# Antibody variants against a fungal cyclin-dependent kinases regulatory subunit

The surface this antibody covers is made mostly of helices and loops, with exposed aromatic and aliphatic side chains set among charged ones. It belongs to the cyclin-dependent kinases regulatory subunit from Basidiomycota. The binder is an Fv, a pair of heavy and light variable domains that meets the target mainly through its CDR loops.

Target sequence: MSKEEAPNEPTYEDYVERIQYSDKYNDDEWEYRHVILPKKMLKLLPEDYFDPAEPGVLRILSVEEWRQLGITQSMGWEHYEVHAPEPHILLFRREKDFLEKYQALVEAQHKQAEASAPAHAQTNGNK

Starting design: VH: EVQLVQSGAEVKKPGESLKISCKGSGYNFELSSLGWVRQMPGKGLEWMGIILPLMSYIRYSPSFQGQVTISADKSITTAYLQWSSLKASDTAMYYCARWSYTLEEFKMHWGQGTLVTVSS VL: DIVMTQTPLSSPVTLGQPASISCRSSQSLLENDDVDLLYWLQQRPGQPPRLLIYEASLRYSGVPDRFSGSGAGTDFTLKISRVEAEDVGVYYCMQGFQLSYTFGGGTKVEIK

Computed backbone of the complex, before any changes:
């Protein structure tokens, strides 16, 4: 369906396209980056995304929550800290060995699935 | 258990309207992305569009822009794909798919498909 | 609109032998200097698609390690190290750059 908006009024889609992503930086254990929302986008966010104790300041968002804002980044990033002076900036971190940990998790789940595939001919299909 | 249950097969005539559904359960519908995929008989997969239900963000693939309407009703965790006037070329299998990230996992699930047949 | 080109269109393979499927995009899929938004899906005969690989190289949960994805930018590859009978089906690459999804044309893998 075509959008029915006046030419001069930004839509949520317009704000999503203006999200900015910083370069990555790191220490010995973590990668970091920050994501900059358009300031006016904050006015469109669900009210329960804000810290009830600090008006206008975002709370820590879950992975599911910030992805639904239209933020796009690779697996493993988490919103880890609130930047109260500039609430439109979200601070992210990820473990530096994320790929190795993910591959190990997938392998463990595969081996667990193999172990849970019982011999159906012996009893009642117990593992 | 995550499930996507699509509405049943449809047999329609050209010019008729149609609205098919995809009901999700076992996950937070509002916090998952959802998309519609067409597969014409004997052909490959074609992406139609997506919806991010939290903010009702909808993006159509260019070839489907203006041809269909994607929508959702969060209160019954159901997404819809709708035509105002069907054509014979709309005969296809239609899938819905949902995906989301958790902290340590990516999740994707597919509906069983809805066969739509449009013939005079 | 990003065009996704898969080769080959058909890949008949002897059981236990490798298969390799190529996918090329008309522009880079690297989003936000961070992630190649390239996915590999499998559709077995008569079934809905299922995800194998996301972010070019990450195996989806429960996918055997004989499936591996590689590549970056515009050139991507899915490899099946030893094809089994259950691997028969059509394989699709899919891109999700800027939330604007498209599929490749598909590669049919079959046992010869």
């Amino acid at each position: 369906m075509s959008k029915e908006e006046a030419p001069n009024e930004p839509t949520y889609e317009d704000y999503v396209e203006r999200i900015q992503y910083s370069d990555k930086y790191n220490d010995d254990e973590w990668e970091y980056r920050h994501v900059i929302l358009p300031k006016k986008m904050l006015k469109l966010l669900p009210e329960d995304y804000f810290d009830p104790a600090e008006p206008g300041v975002l709370r820590i968002l879950s992975v599911e929550e910030w992805r639904q804002l239209g933020i796009t980044q690779s697996m493993g990033w988490e919103h880890y800290e609130v930047h109260a002076p500039e609430p439109h900036i979200l601070l992210f971190r990820r473990e530096k060995d994320f790929l190795e940990k993910y591959q190990a998790l997938v392998e463990a789940q595969h081996k667990q699935a193999e172990a849970s595939a019982p011999a159906h001919a012996q009893t009642n299909g117990n593992k | 258990e995550v499930q996507l249950v699509q509405s049943g097969a449809e047999v329609k005539k050209p010019g008729e309207s149609l609205k098919i559904s995809c009901k999700g359960s076992g996950y937070n519908f509002e916090l998952s992305s959802l998309g519609w995929v067409r597969q014409m008989p004997g052909k490959g997969l074609e992406w139609m569009g997506i919806i991010l239900p939290l903010m009702s963000y909808i993006r159509y693939s260019p070839s489907f822009q203006g041809q269909v309407t994607i929508s959702a009703d969060k209160s019954i965790t159901t997404a819809y794909l709708q035509w105002s006037s069907l054509k014979a070329s709309d005969t296809a299998m239609y899938y819905c798919a949902r995906w989301s990230y958790t902290l340590e996992e990516f999740k994707m699930h597919w509906g069983q498909g809805t066969l739509v047949t449009v013939s005079s | 609109d990003i065009v996704m080109t898969q080769t080959p269109l058909s890949s008949p393979v002897t059981l236990g032998q490798p298969a390799s499927i190529s996918c090329r995009s008309s522009q880079s899929l690297l989003e936000n200097d961070d992630v190649d938004l390239l996915y590999w899906l499998q559709q077995r005969p008569g079934q809905p698609p299922r995800l194998l690989i996301y972010e070019a190289s990450l195996r989806y949960s429960g996918v055997p390690d004989r499936f591996s994805g590689s590549g970056a930018g515009t050139d991507f590859t899915l490899k099946i190290s030893r094809v089994e009978a259950e691997d028969v089906g059509v394989y699709y690459c899919m891109q999700g750059f800027q939330l604007s999804y498209t599929f490749g044309g598909g590669t049919k893998v079959e046992i010869k």

All structures and effects on binding described here come from a prediction model, not from experiments. Residues are numbered sequentially along each chain, not by an antibody scheme.

At the start, the heavy chain lies against target Tyr12, Pro46, Tyr49 and the helix around Gln68, while the light chain covers target Tyr21, Ser74, Met75 and Tyr102. Each trial makes one replacement in the template, meaning the best design so far.

## Trial 1: Heavy Ser32 to Gln

Replacing heavy Ser32 with Gln in CDR-H1 is predicted to be damaging, so the starting design remains the template. Serine only grazes target Gln68. With glutamine, the model cannot place the antibody reliably, so any explanation, such as lack of room for a longer side chain, is a guess.

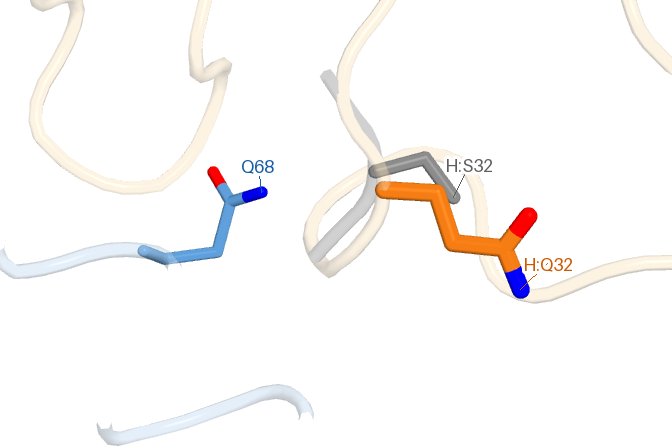
Heavy Ser32 to Gln beside target Gln68, with the old side chain gray, the new one orange and the target blue. Only one of the repeated predictions is pictured each time, with dashes for its possible hydrogen bonds; the text follows the consensus of the predictions, so the two can differ.

## Trial 2: Heavy Phe106 to Ser

Heavy Phe106 to Ser, in CDR-H3, gives a poorer predicted binder and is dropped. Phenylalanine has only marginal contact with target Met75, and the variant yields no trustworthy complex. The ring may support the loop's shape, although the contacts cannot establish that.

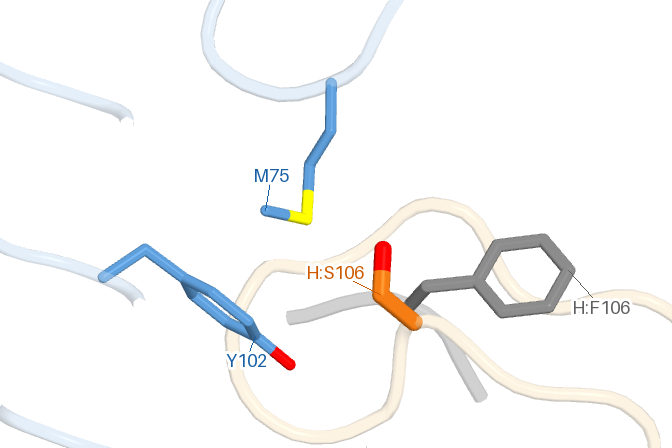
Heavy Phe106 to Ser, with target Met75 and Tyr102.

## Trial 3: Light Asp34 to Asn

In CDR-L1, light Asp34 to Asn is predicted to be tolerated, and the template stays. Aspartate forms salt bridges with target Lys24, Arg33 and Arg94 and hydrogen bonds with Ser74 and Trp77, whereas neutral asparagine merely brushes Lys24.

Neighbors may compensate. Light Asp33 takes over the bonding to target Ser74 and no longer sits near the like charge of target Asp23, while heavy Leu103 meets target Gly76.

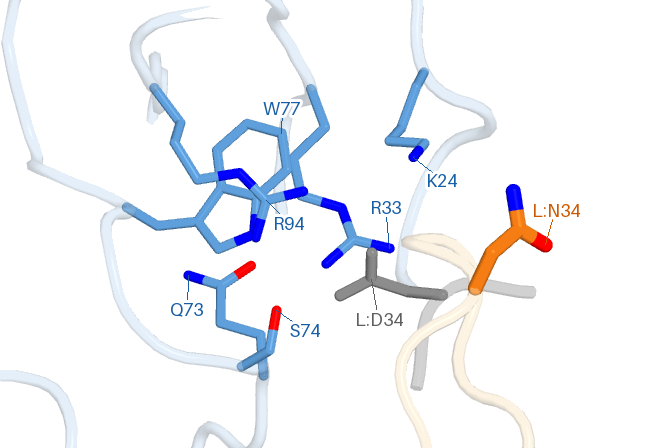
Light Asp34 to Asn, with target Lys24, Arg33, Ser74, Trp77 and Arg94.

## Trial 4: Heavy Leu52 to Ser

The modelled interaction holds steady when heavy Leu52 in CDR-H2 becomes Ser, and the template keeps leucine. Packing against target Gln68 gives way to a hydrogen bond with the same residue. That bond may offset losses nearby, where heavy Met55 leaves target Pro46 and heavy Arg59 loses its salt bridge to target Glu17.

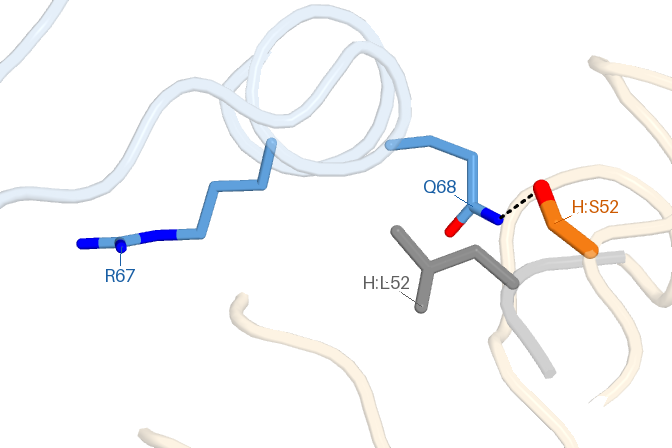
Heavy Leu52 to Ser, with target Arg67 and Gln68.

## Trial 5: Heavy Ser32 to Asp

With heavy Ser32 changed to Asp, the design is about as likely to bind, by the model, and serine stays. The backbones of heavy Asp32 and Leu31 gain hydrogen bonds to target Gln68, while light Leu58 loses contact with target Tyr102. The new bonds do not use the carboxylate, so they imply no need for charge here.

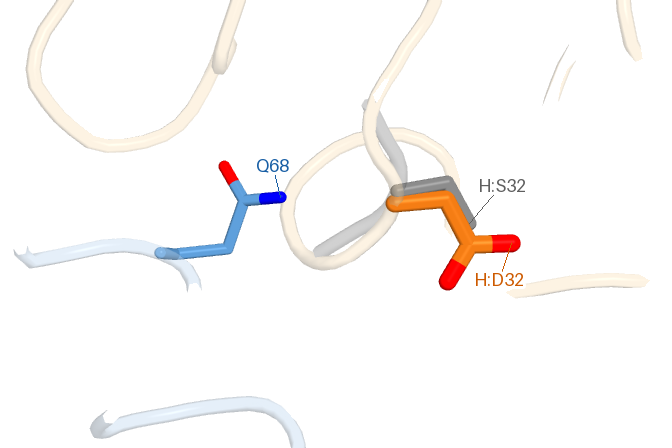
Heavy Ser32 to Asp, with target Gln68.

## Trial 6: Heavy Glu104 to Leu

Heavy Glu104 to Leu, in CDR-H3, is expected to enhance affinity and enters the template. Glutamate sits loosely beside target Met75, Tyr102 and Leu105, none of which can balance its charge. Leucine rests against target Phe98 and its backbone hydrogen-bonds to target Tyr102, while heavy Leu103 settles against target Gly76. A hydrocarbon side chain probably suits this patch because it covers nonpolar surface without the cost of stripping water from a charge.

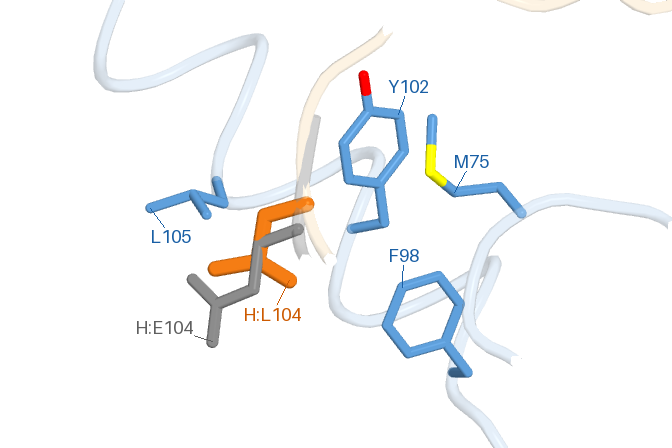
Heavy Glu104 to Leu, with target Met75, Phe98, Tyr102 and Leu105.

## Trial 7: Heavy Leu54 to Lys

When heavy Leu54 in CDR-H2 becomes Lys, the modelled interaction gets stronger, and the replacement is carried forward. Leucine lies against target Pro46, Tyr49 and Gln68. Lysine gives up Gln68, keeps the other contacts and adds a salt bridge to target Asp48. Its long carbon stem apparently does much of leucine's job while delivering a positive charge to the patch's acidic edge.

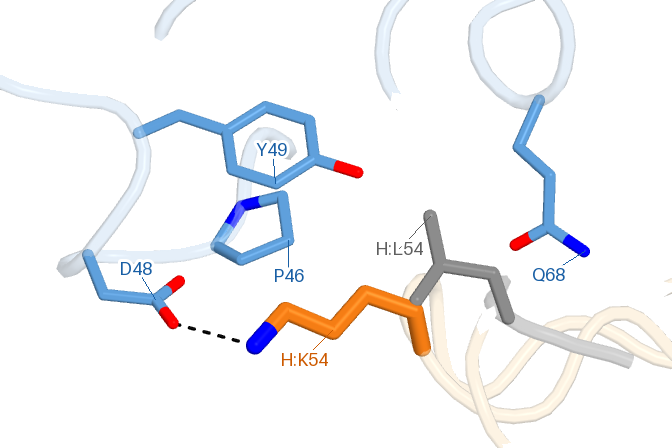
Heavy Leu54 to Lys, with target Pro46, Asp48, Tyr49 and Gln68.

## Trial 8: Light Asp34 to Arg

Reversing a charge with light Asp34 to Arg leaves expected affinity about the same, so aspartate remains. The salt bridges it makes in this template, to target Lys24 and Arg33, disappear. Arginine instead leans on target Tyr21, hydrogen-bonds to Tyr21 and Thr72, and bonds backbone to backbone with Ser74.

The antibody also shifts. Among other changes, heavy Leu31 leaves target Glu64 and Glu65, the heavy Tyr101 backbone bonds to target Glu64, and light Gln98 reaches target Val16. The gains and losses seem to cancel.

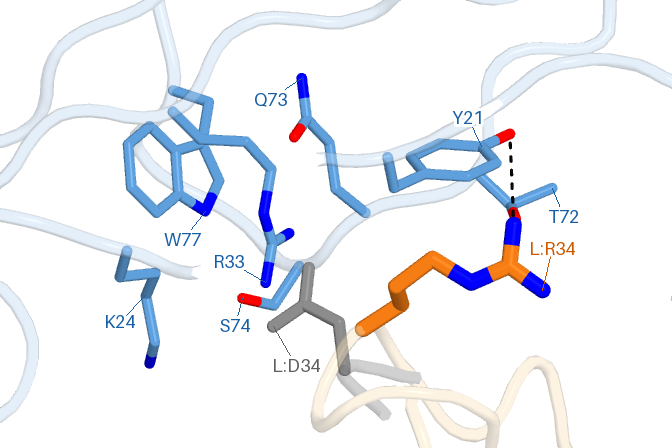
Light Asp34 to Arg, with target Tyr21, Lys24, Arg33, Thr72 and Ser74.

## Trial 9: Light Arg59 to Ala

Light Arg59 to Ala, in CDR-L2, makes a comparable predicted binder and is not adopted. Arginine lies along target His110 and hydrogen-bonds to it, while alanine just skims target Val106. The arginine contact therefore appears dispensable, however convincing it looks.

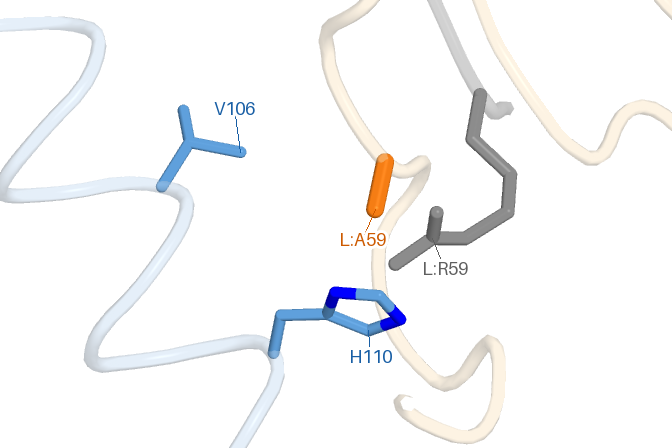
Light Arg59 to Ala, with target Val106 and His110.

## Trial 10: Light Asn32 to Ser

Changing light Asn32 to Ser in CDR-L1 is predicted to be neutral, and the template is unchanged. Both residues touch target Tyr21 and bond to the backbone of target Thr72. Serine adds hydrogen bonding to target Arg33, which may bring little because it replaces bonds to water.

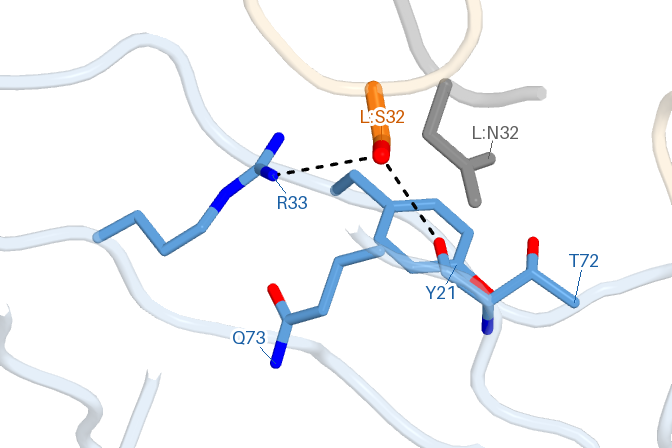
Light Asn32 to Ser, with target Tyr21, Arg33, Thr72 and Gln73.

## Trial 11: Heavy Thr102 to Ser

Modelled binding is essentially unchanged by heavy Thr102 to Ser in CDR-H3, so threonine stays. Either residue makes only glancing contact with target Val63 and Glu64, and serine also grazes target Met75. Heavy Leu104 loses its backbone bond to target Tyr102, which suggests that this bond is not leucine's main contribution.

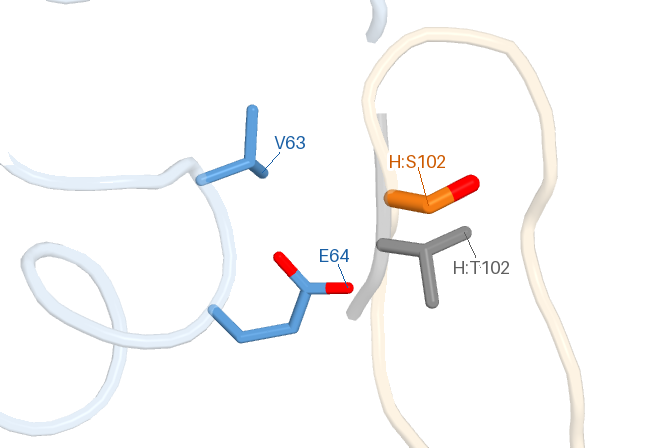
Heavy Thr102 to Ser, with target Val63 and Glu64.

## Trial 12: Light Glu31 to His

Light Glu31 to His, in CDR-L1, makes the design more likely to bind, by the model, and joins the template. Glutamate rests against target Thr72. Histidine keeps that contact, adds target Tyr21 and hydrogen-bonds to the Thr72 backbone, a role that light Asn32 gives up.

Elsewhere, heavy Leu52 meets target Tyr12, heavy Leu104 meets target Tyr102, and light Leu99 meets target Glu13. A polar ring plausibly fits beside tyrosine better than a carboxylate does, though the wider packing may also contribute.

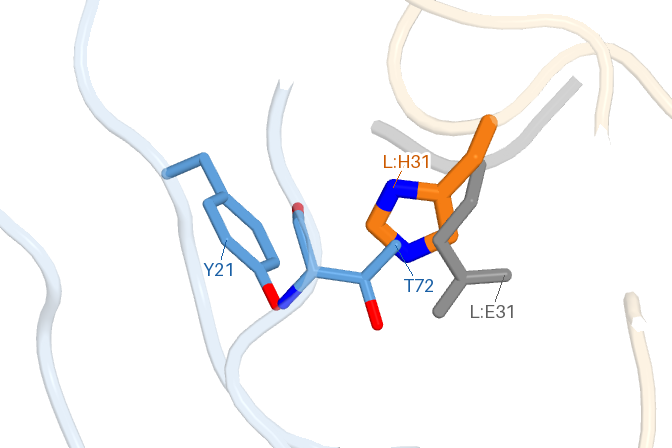
Light Glu31 to His, with target Tyr21 and Thr72.

## Trial 13: Heavy Leu103 to Ile

Heavy Leu103 to Ile, in CDR-H3, is predicted to be tolerated, with no gain to carry forward. Both isomers cover target Val63 and Gly76, so this spot seems indifferent to where the side chain branches.

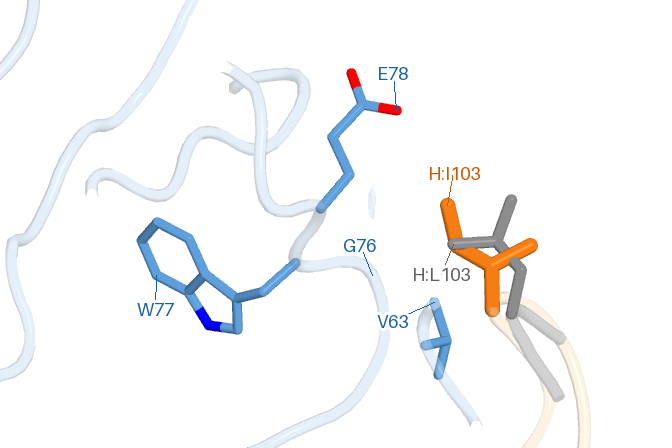
Heavy Leu103 to Ile, with target Val63, Gly76, Trp77 and Glu78.

## Trial 14: Heavy Tyr101 to His

Expected affinity hardly moves when heavy Tyr101 in CDR-H3 becomes His, and the template retains tyrosine. Each ring lies against target Arg67 and Met75, suggesting that a smaller flat side chain is sufficient.

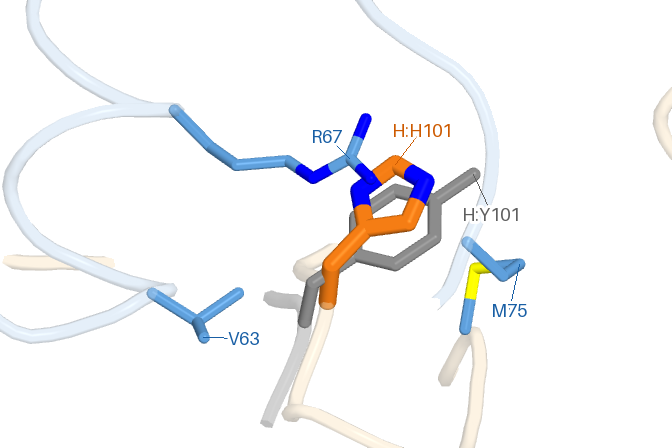
Heavy Tyr101 to His, with target Val63, Arg67 and Met75.

## Trial 15: Heavy Tyr101 to Asp

Heavy Tyr101 to Asp is expected to reduce affinity and is set aside. Aspartate stays against target Arg67 and forms a salt bridge with it, but loses target Met75. The antibody shifts, and although heavy Ser100 gains a hydrogen bond to target Glu64, packing is lost between heavy Leu104 and target Tyr102 and between light Asp34 and target Ser74. The new polar contacts apparently cannot replace the surface that either ring provides.

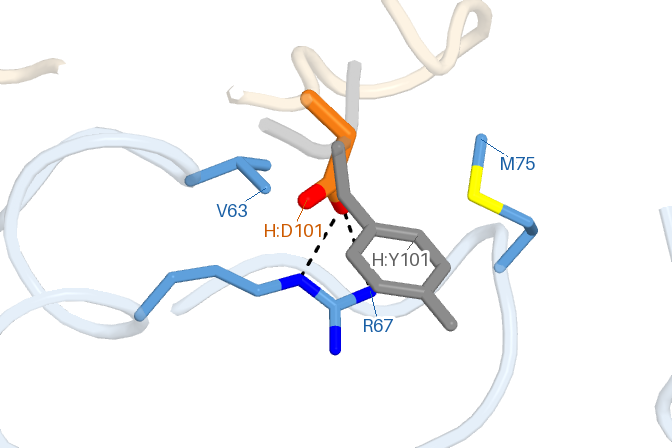
Heavy Tyr101 to Asp, with target Val63, Arg67 and Met75.

## The final design

The best design combines heavy Glu104 to Leu, heavy Leu54 to Lys and light Glu31 to His. It is a far better predicted binder than the start, and its interface is modelled with confidence.

Final design: VH: EVQLVQSGAEVKKPGESLKISCKGSGYNFELSSLGWVRQMPGKGLEWMGIILPKMSYIRYSPSFQGQVTISADKSITTAYLQWSSLKASDTAMYYCARWSYTLLEFKMHWGQGTLVTVSS VL: DIVMTQTPLSSPVTLGQPASISCRSSQSLLHNDDVDLLYWLQQRPGQPPRLLIYEASLRYSGVPDRFSGSGAGTDFTLKISRVEAEDVGVYYCMQGFQLSYTFGGGTKVEIK

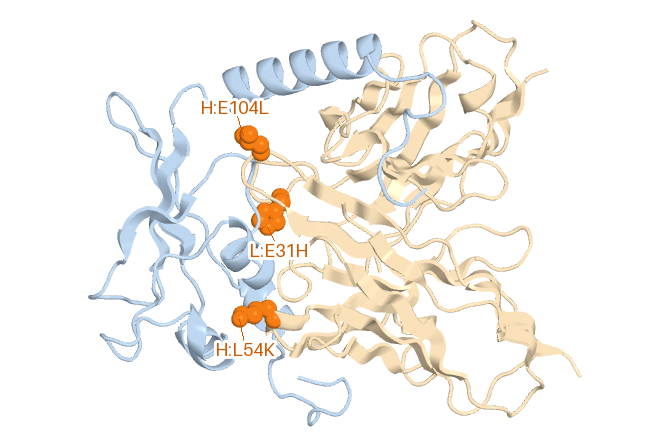
The whole final complex, with the target pale blue, the binder pale orange and side chains that differ from the start as orange spheres.

## What this target wants from a binder

The predictions favor a nonpolar side chain at heavy 104, against target Phe98 and Tyr102. They also favor a long, positive one at heavy 54, spanning target Pro46, Tyr49 and Asp48, and a hydrogen-bonding ring at light 31, beside target Tyr21 and Thr72. Heavy 101 does well with a ring across target Arg67 and Met75, and heavy 103 accepts leucine or isoleucine. Heavy Met55 and Tyr57 cover the area around target Tyr12, but alternatives there are untested.

The model disfavors glutamate at heavy 104 and light 31, aspartate at heavy 101, glutamine at heavy 32 and serine at heavy 106. It accepts the alternatives tried at light 32, 34 and 59 and at heavy 52 and 102. Overall, the predictions favor polar bonds that accompany good packing, while an extra hydrogen bond or salt bridge alone promises little.